User: What surface does this antibody Fv cover on its target, the Ner winged helix-turn-helix DNA-binding domain-containing protein from Oceanospirillaceae?

Target: MSKTISAHSVQDDWSRQRVLFAVRDKGISFAELARRHGYQNPRTLYNVFYAPYPKAQKIIADFLEVNPEEIWPSRYQAGFAA

Starting Fv: VH: EVQLVESGGGLVQPKGSLKLSCATSGFSLSDGFAHWVRQAPGKDLEWVARILSKANSYATYYAASVKDRITISRDDSQSMLYLEMNSLRSEDTAMYYCVRSGKSESGKYQIFWGQGTTLTVSS VL: EIQMTQTTSSLSASLGDRVTISCRASQDIYGFLNWYQQQPDGAVKLLIYYTNRLQSGVPSRFSGSGSGTDYSLTITNLEQEDIATYFCQQHFGSVYTFGGGTKLEIK

Co-folded model of the target and the binder:
Amino acid sequence: MSKTISAHSVQDDWSRQRVLFAVRDKGISFAELARRHGYQNPRTLYNVFYAPYPKAQKIIADFLEVNPEEIWPSRYQAGFAA
Amino acid sequence: EVQLVESGGGLVQPKGSLKLSCATSGFSLSDGFAHWVRQAPGKDLEWVARILSKANSYATYYAASVKDRITISRDDSQSMLYLEMNSLRSEDTAMYYCVRSGKSESGKYQIFWGQGTTLTVSS
Amino acid sequence: EIQMTQTTSSLSASLGDRVTISCRASQDIYGFLNWYQQQPDGAVKLLIYYTNRLQSGVPSRFSGSGSGTDYSLTITNLEQEDIATYFCQQHFGSVYTFGGGTKLEIK
Repeated sequence: MSKTISAHSVQDDWSRQRVLFAVRDKGISFAELARRHGYQNPRTLYNVFYAPYPKAQKIIADFLEVNPEEIWPSRYQAGFAA
Repeated sequence: EVQLVESGGGLVQPKGSLKLSCATSGFSLSDGFAHWVRQAPGKDLEWVARILSKANSYATYYAASVKDRITISRDDSQSMLYLEMNSLRSEDTAMYYCVRSGKSESGKYQIFWGQGTTLTVSS
Repeated sequence: EIQMTQTTSSLSASLGDRVTISCRASQDIYGFLNWYQQQPDGAVKLLIYYTNRLQSGVPSRFSGSGSGTDYSLTITNLEQEDIATYFCQQHFGSVYTFGGGTKLEIK
């Protein structure tokens, strides 16, 4: 994989609290979002906050109606292969 | 090419019922959210309802002004969106737009609007 | 529900001008703000999503900015085709709301 210089650090990413607030203001808890997507244990969806987790990133971003690179810019860089 | 085409509008009596339809093409409906937005003559745009994707259990949300009189629904296999309205009032007179939000084929978040269909509630 | 206010209901400007349309939310909406253009015939399209992301096919003379409760749409080098009404819309809450619109006319 070709190495490129990252334009963003994890400090540019939304905080966990900001993500949780955004989901709540859409009318459900983070745990309920997880259950809707088939997670028996909602803690599994929380793993998104600790490491890159493309499936969870898509679930959250789609629910919030934004692209996931708006929430986790450090995880979406030029030259990064998916 | 992306298209959303509303139909089923017309003239109805107060307290009547009507079901609006929206045929979609040129994109995958199944991954997106769908909305209805209305605009009374000379007035602001008003969001009416949305229905989420299958992955979100088709959850629905309604504006308070229409709650309990309106049902949004979708049929992903036929690429159709619907708005069923009951107990119609004169203030429901408007142009009704169907709207799809979600990722395009390019992977970017996009929002597509239909051309609208007119509902007139006579008094 | 979150109220969106566009205090300027109509605006007149000349071809080639720079105009700015303002939109204020009743609470922080964290950048969940879209801009739409409605043509005189009623057709609506998205211009800007999430504060400042330009939609495909929209001229680069359109731009968006803002944060918190205060947002704006800027149009530079105004052209005849820009005669339209411009609406802001928030999608932070569970109930979405639009501003009252700003009608742009060319002198």

Model: It covers a patch of helices and loops where charged Lys26, Glu65 and Glu70 lie among hydrophobic Trp14, Phe63 and Val66. All structures and outcomes here are model predictions, so experiments might show otherwise. H: and L: mark the binder's heavy and light chains, each numbered sequentially, and target residues have no prefix. The template is the best design so far.

User: H:Ser57 in CDR-H2 grazes Arg36, and L:Phe32 in CDR-L1 rests against Trp14, Leu64 and Val66. Would swapping the template for the H:Ser57→Trp + L:Phe32→Leu variant improve predicted binding?

Model: Yes, an improvement, and it becomes the template. H:Trp57 lies against Arg36, while L:Leu32 keeps Trp14 and Val66. Hydrogen bonds also appear from H:Asn56 to His37 and from L:Tyr50 to Trp14. The broad indole probably covers surface that serine cannot reach, but neither mutation can be credited separately.

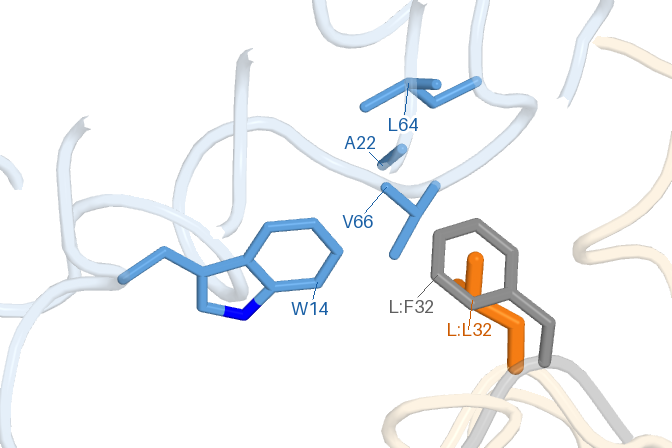
L:Phe32→Leu, with the old side chain gray, the new one orange, and target residues Trp14, Ala22, Leu64 and Val66 blue. Only one of the repeated predictions is pictured each time, with dashes for its possible hydrogen bonds; the text counts only contacts that most of the models share.

User: In CDR-L1, L:Tyr30 leans on Arg18 and makes a backbone hydrogen bond to it, while L:Leu32 touches Trp14 and Val66. Sort L:Tyr30→Arg + L:Leu32→Phe by prediction: stronger binder, weaker binder or no change.

Model: No appreciable change is predicted, so the template stays. L:Phe32 regains Leu64, but L:Arg30 only brushes Arg18 and Phe21. The hydrogen bonds from H:Tyr61 to the Lys26 backbone and from L:Tyr50 to Trp14 disappear. Gains and losses may cancel.

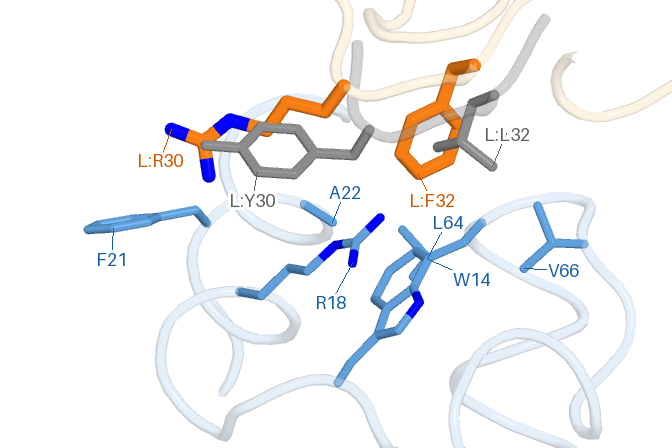
L:Tyr30→Arg + L:Leu32→Phe beside Trp14, Arg18, Phe21, Leu64 and Val66.

User: H:Ala59 in CDR-H2 has no lasting contact, and L:Arg53 in CDR-L2 forms a salt bridge with Glu70. Does H:Ala59→Asn + L:Arg53→Ser show enhanced predicted affinity over the template?

Model: No, greatly diminished. H:Asn59 hydrogen-bonds to Arg36, but L:Ser53 hardly reaches Glu70. The bonds from H:Asn56 to His37 and from H:Tyr109 to Glu65 also go. Losing the salt bridge is a plausible cause, though the asparagine may contribute.

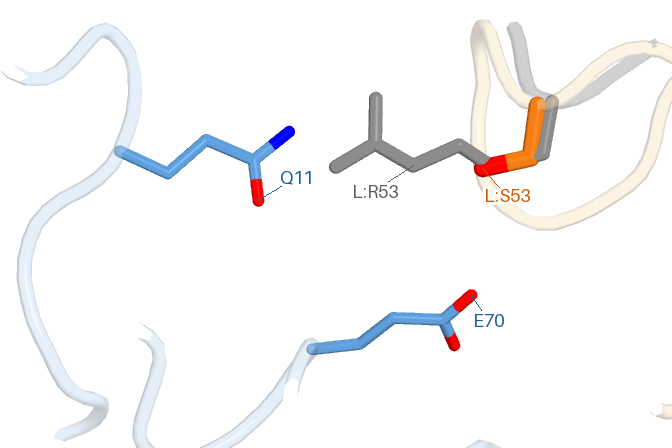
L:Arg53→Ser with Gln11 and Glu70.

User: H:Asn56 in CDR-H2 hydrogen-bonds to His37, and L:Leu32 sits against Trp14 and Val66. Would adopting H:Asn56→Leu + L:Leu32→Trp improve modelled binding?

Model: No, a large setback. The variant has no reliable placement on the target, so its contacts are unknown. Leucine lacks asparagine's hydrogen-bonding amide, and tryptophan may crowd the Trp14 patch. Either could be responsible.

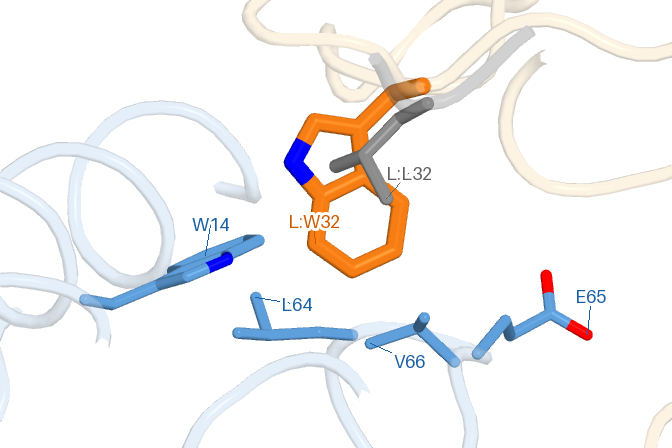
L:Leu32→Trp laid onto the template's pose, near Trp14, Leu64, Glu65 and Val66.

User: L:Tyr96 in CDR-L3 hydrogen-bonds to Lys26 and Glu65 and presses against the latter. Which bin fits L:Tyr96→Lys: predicted stronger, weaker or unchanged?

Model: A much weaker predicted binder, with no trustworthy bound structure. Lysine might seem a natural partner for Glu65, but it could repel Lys26. Tyrosine probably suits this spot because its neutral hydroxyl can engage both charges while its ring supplies packing.

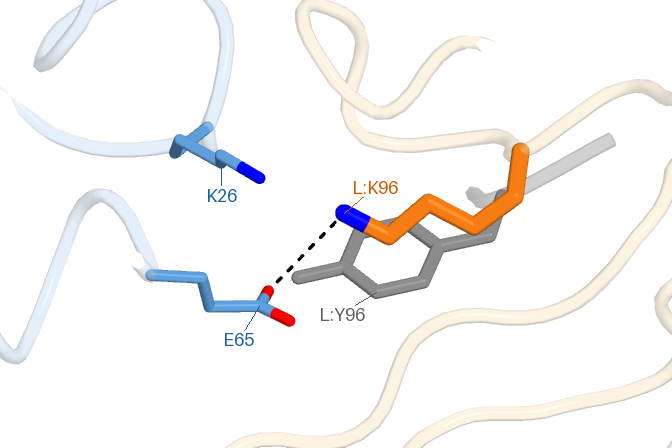
L:Tyr96→Lys with Lys26 and Glu65.

User: H:Phe33 in CDR-H1 contacts Asp62, Phe63 and Glu65, and L:Leu32 meets Trp14 and Val66. Does H:Phe33→Tyr + L:Leu32→Phe enhance computed affinity?

Model: No, it is diminished. H:Tyr33 hydrogen-bonds to the backbones of Asp62 and Phe63 but stops packing against Phe63, while L:Phe32 adds Leu64. The new bonds may not repay the cost of burying a hydroxyl, although the tyrosine's effect is not isolated.

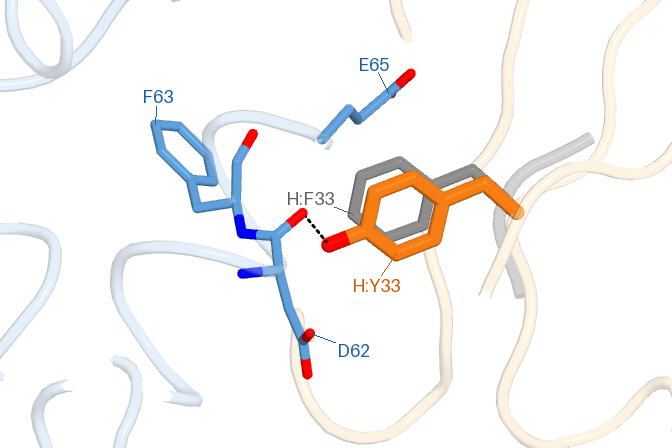
H:Phe33→Tyr beside Asp62, Phe63 and Glu65.

User: H:Lys103 in CDR-H3 lies against Asn67, and L:Leu32 against Trp14 and Val66. Would switching to H:Lys103→Glu + L:Leu32→Pro improve predicted binding?

Model: No, a major setback, and the complex is too uncertain to read contacts from. Proline may distort CDR-L1, and glutamate brings negative charge toward an already acidic region around Asp62. Their effects cannot be separated.

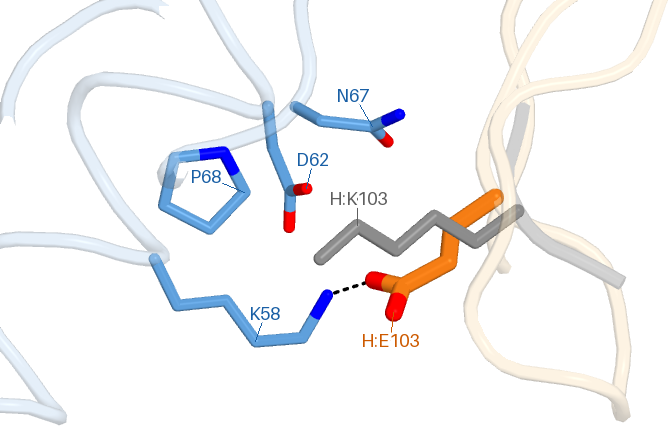
H:Lys103→Glu with Lys58, Asp62, Asn67 and Pro68.

User: H:Ser104 in CDR-H3 makes no persistent contact. Sort H:Ser104→Gly by expected binding: stronger, weaker or no change.

Model: Essentially no change is expected, so the template keeps serine. Glycine also stays clear of the target, suggesting that this side chain matters little to the interface.

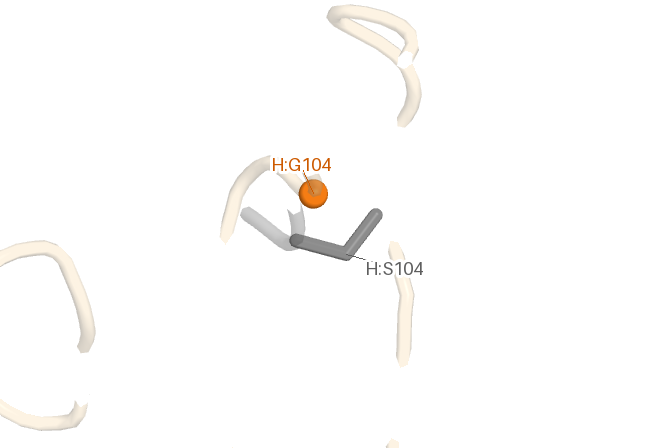
H:Ser104→Gly, with no target residue close enough to draw.

User: L:Phe92 in CDR-L3 rests on Ala22 and Asp25. Does the L:Phe92→Leu variant show enhanced predicted affinity?

Model: Yes, enhanced, and this is the new template. Leucine retains those contacts, and its backbone gains a hydrogen bond to Lys26. A smaller hydrophobic side chain may let the loop settle more comfortably against the helix.

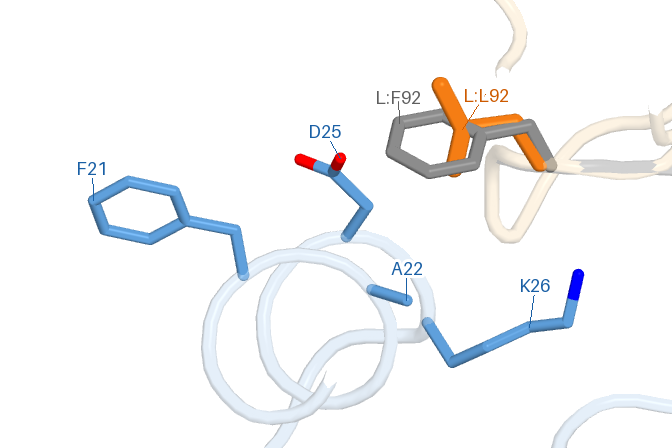
L:Phe92→Leu beside Phe21, Ala22, Asp25 and Lys26.

User: H:Phe33 touches Asp62, Phe63 and Glu65, while H:Gly107 in CDR-H3 skims Asn67. Would replacing the template with H:Phe33→Gly + H:Gly107→Ser improve modelled binding?

Model: No, a severe setback. H:Gly33 scarcely meets Glu65, and H:Ser107 holds no contact. H:Asn56 now reaches Phe63, but H:Tyr109 loses its bond to Glu65, and H:Lys103 comes near the like-charged Lys58. Removing the ring probably leaves a gap that unsettles its neighbours, though this pair alone cannot establish that.

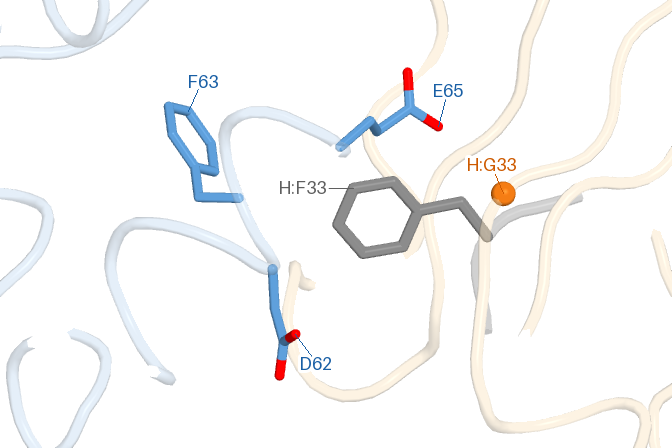
H:Phe33→Gly with Asp62, Phe63 and Glu65.

User: H:Ser104 has no stable contact, and L:Gly31 in CDR-L1 just brushes Arg18. Is H:Ser104→Gly + L:Gly31→Lys predicted to be a stronger binder, a weaker one or unchanged?

Model: A stronger predicted binder, so both mutations enter the template. Neither new residue steadily touches the target, and the backbone bond from L:Tyr30 to Arg18 is lost, along with some L:Tyr49 contacts. Since H:Ser104→Gly alone is neutral on the earlier template, the lysine or the combination is the likely source. The contacts do not explain the gain.

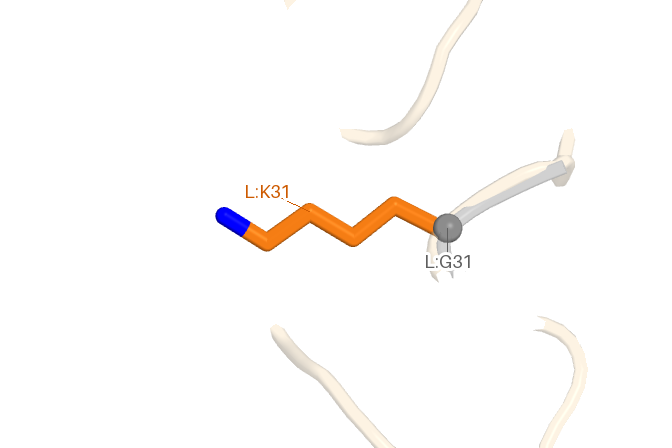
L:Gly31→Lys, with no target residue within drawing range.

User: H:Tyr109 in CDR-H3 hydrogen-bonds to Glu65, the backbone of L:His91 in CDR-L3 bonds to Lys26, and both residues press against Glu65. Does H:Tyr109→Gln + L:His91→Asp enhance computed affinity?

Model: No, it is sharply diminished, and no dependable binding orientation emerges. Removing both rings probably dismantles the packing around Glu65, and aspartate could repel it. How much each mutation costs is unknown.

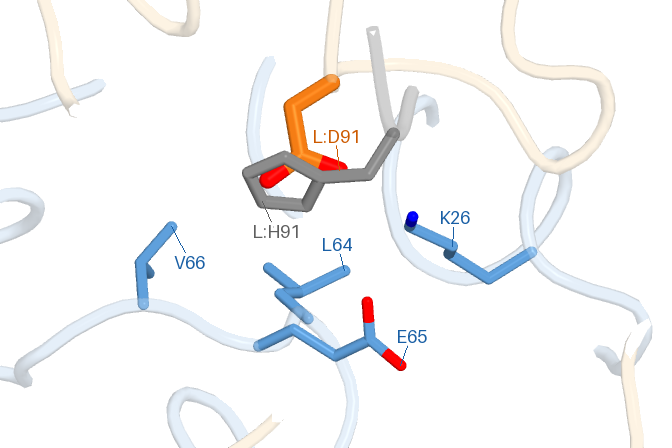
L:His91→Asp near Lys26, Leu64, Glu65 and Val66.

User: L:Ser94 in CDR-L3 touches Lys26 and shares a backbone-to-backbone hydrogen bond with Asp25. Would moving to L:Ser94→Arg improve predicted binding?

Model: No, it's a lateral change, and the template stands. Arginine preserves those interactions and adds contact with Gly27. The position probably tolerates the swap because its hydrogen bond does not use the side chain.

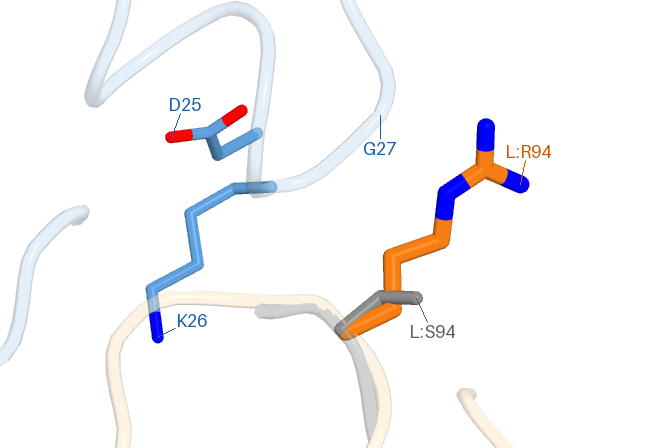
L:Ser94→Arg beside Asp25, Lys26 and Gly27.

User: L:Leu32 now contacts Trp14, while L:Tyr50 in CDR-L2 hydrogen-bonds to Trp14 and leans on Glu70. Sort L:Leu32→Arg + L:Tyr50→Arg: predicted stronger, weaker or no change.

Model: A far weaker predicted binder, whose position on the target is unresolved. Despite the nearby glutamates, long charged side chains probably fit poorly against hydrophobic Trp14 and may repel each other. Neither can be singled out.

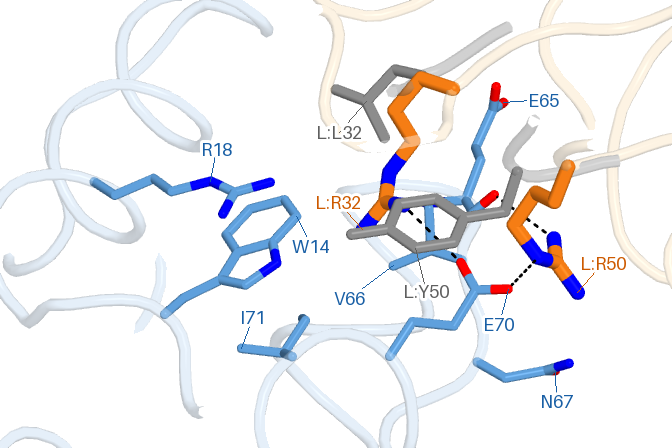
L:Leu32→Arg + L:Tyr50→Arg with Trp14, Arg18, Glu65, Val66 and Glu70.

User: In this template, H:Phe33 lies against Phe63 and Glu65. Does H:Phe33→Gly alone show enhanced modelled affinity?

Model: No, greatly diminished. Glycine makes only glancing contact with Glu65. H:Arg50 gains a salt bridge to that glutamate, but H:Tyr109 loses its hydrogen bond to it and L:His91 its packing. Here removing the ring is enough for a large loss, probably because it both covers Phe63 and supports the arrangement around Glu65.

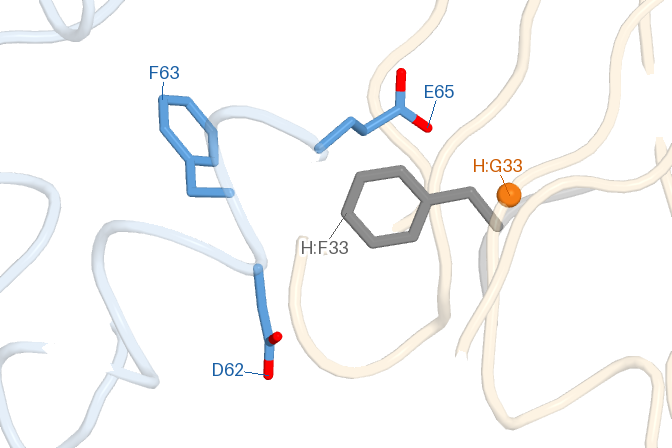
H:Phe33→Gly beside Asp62, Phe63 and Glu65.

User: Which design comes out best overall?

Model: The one carrying H:Ser57→Trp + H:Ser104→Gly + L:Gly31→Lys + L:Phe32→Leu + L:Phe92→Leu. It is predicted to bind far better than the start, with a confidently modelled interface.

Final Fv: VH: EVQLVESGGGLVQPKGSLKLSCATSGFSLSDGFAHWVRQAPGKDLEWVARILSKANWYATYYAASVKDRITISRDDSQSMLYLEMNSLRSEDTAMYYCVRSGKGESGKYQIFWGQGTTLTVSS VL: EIQMTQTTSSLSASLGDRVTISCRASQDIYKLLNWYQQQPDGAVKLLIYYTNRLQSGVPSRFSGSGSGTDYSLTITNLEQEDIATYFCQQHLGSVYTFGGGTKLEIK

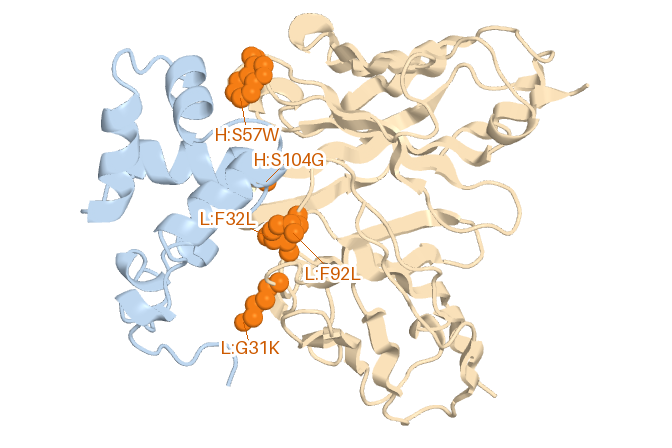
The whole final complex, with the target pale blue, the binder pale orange and side chains that differ from the start as orange spheres.

User: What does this target want from a binder?

Model: The predictions favor rings and neutral hydrogen-bonding groups around Glu65 and Lys26. H:Phe33, H:Tyr109, L:His91 and L:Tyr96 enclose Glu65, while both tyrosines and H:Ser101 hydrogen-bond to it. Single mutations make the clearest case for phenylalanine at H:33 and tyrosine at L:96. Along Asp25 and Lys26, CDR-L3 relies heavily on its backbone, with leucine preferred over phenylalanine at L:92 and either serine or arginine accepted at L:94.

With evidence only from paired mutations, the predictions also favor H:Trp57, which in the final design covers Ile28, Leu33, Arg36 and Phe63. The same caution applies to polar H:Asn56 at His37, compact hydrophobic L:Leu32 and hydrogen-bonding L:Tyr50 at Trp14, and positive L:Arg53 at Glu70. L:Lys31 with H:Gly104 is favored for no evident structural reason.

The predictions argue against stripping the rings around Glu65 or trading packed side chains for charges merely because an opposite charge is near. More tentatively, they disfavor breaking the Glu70 salt bridge and placing tryptophan, proline or arginine at L:32.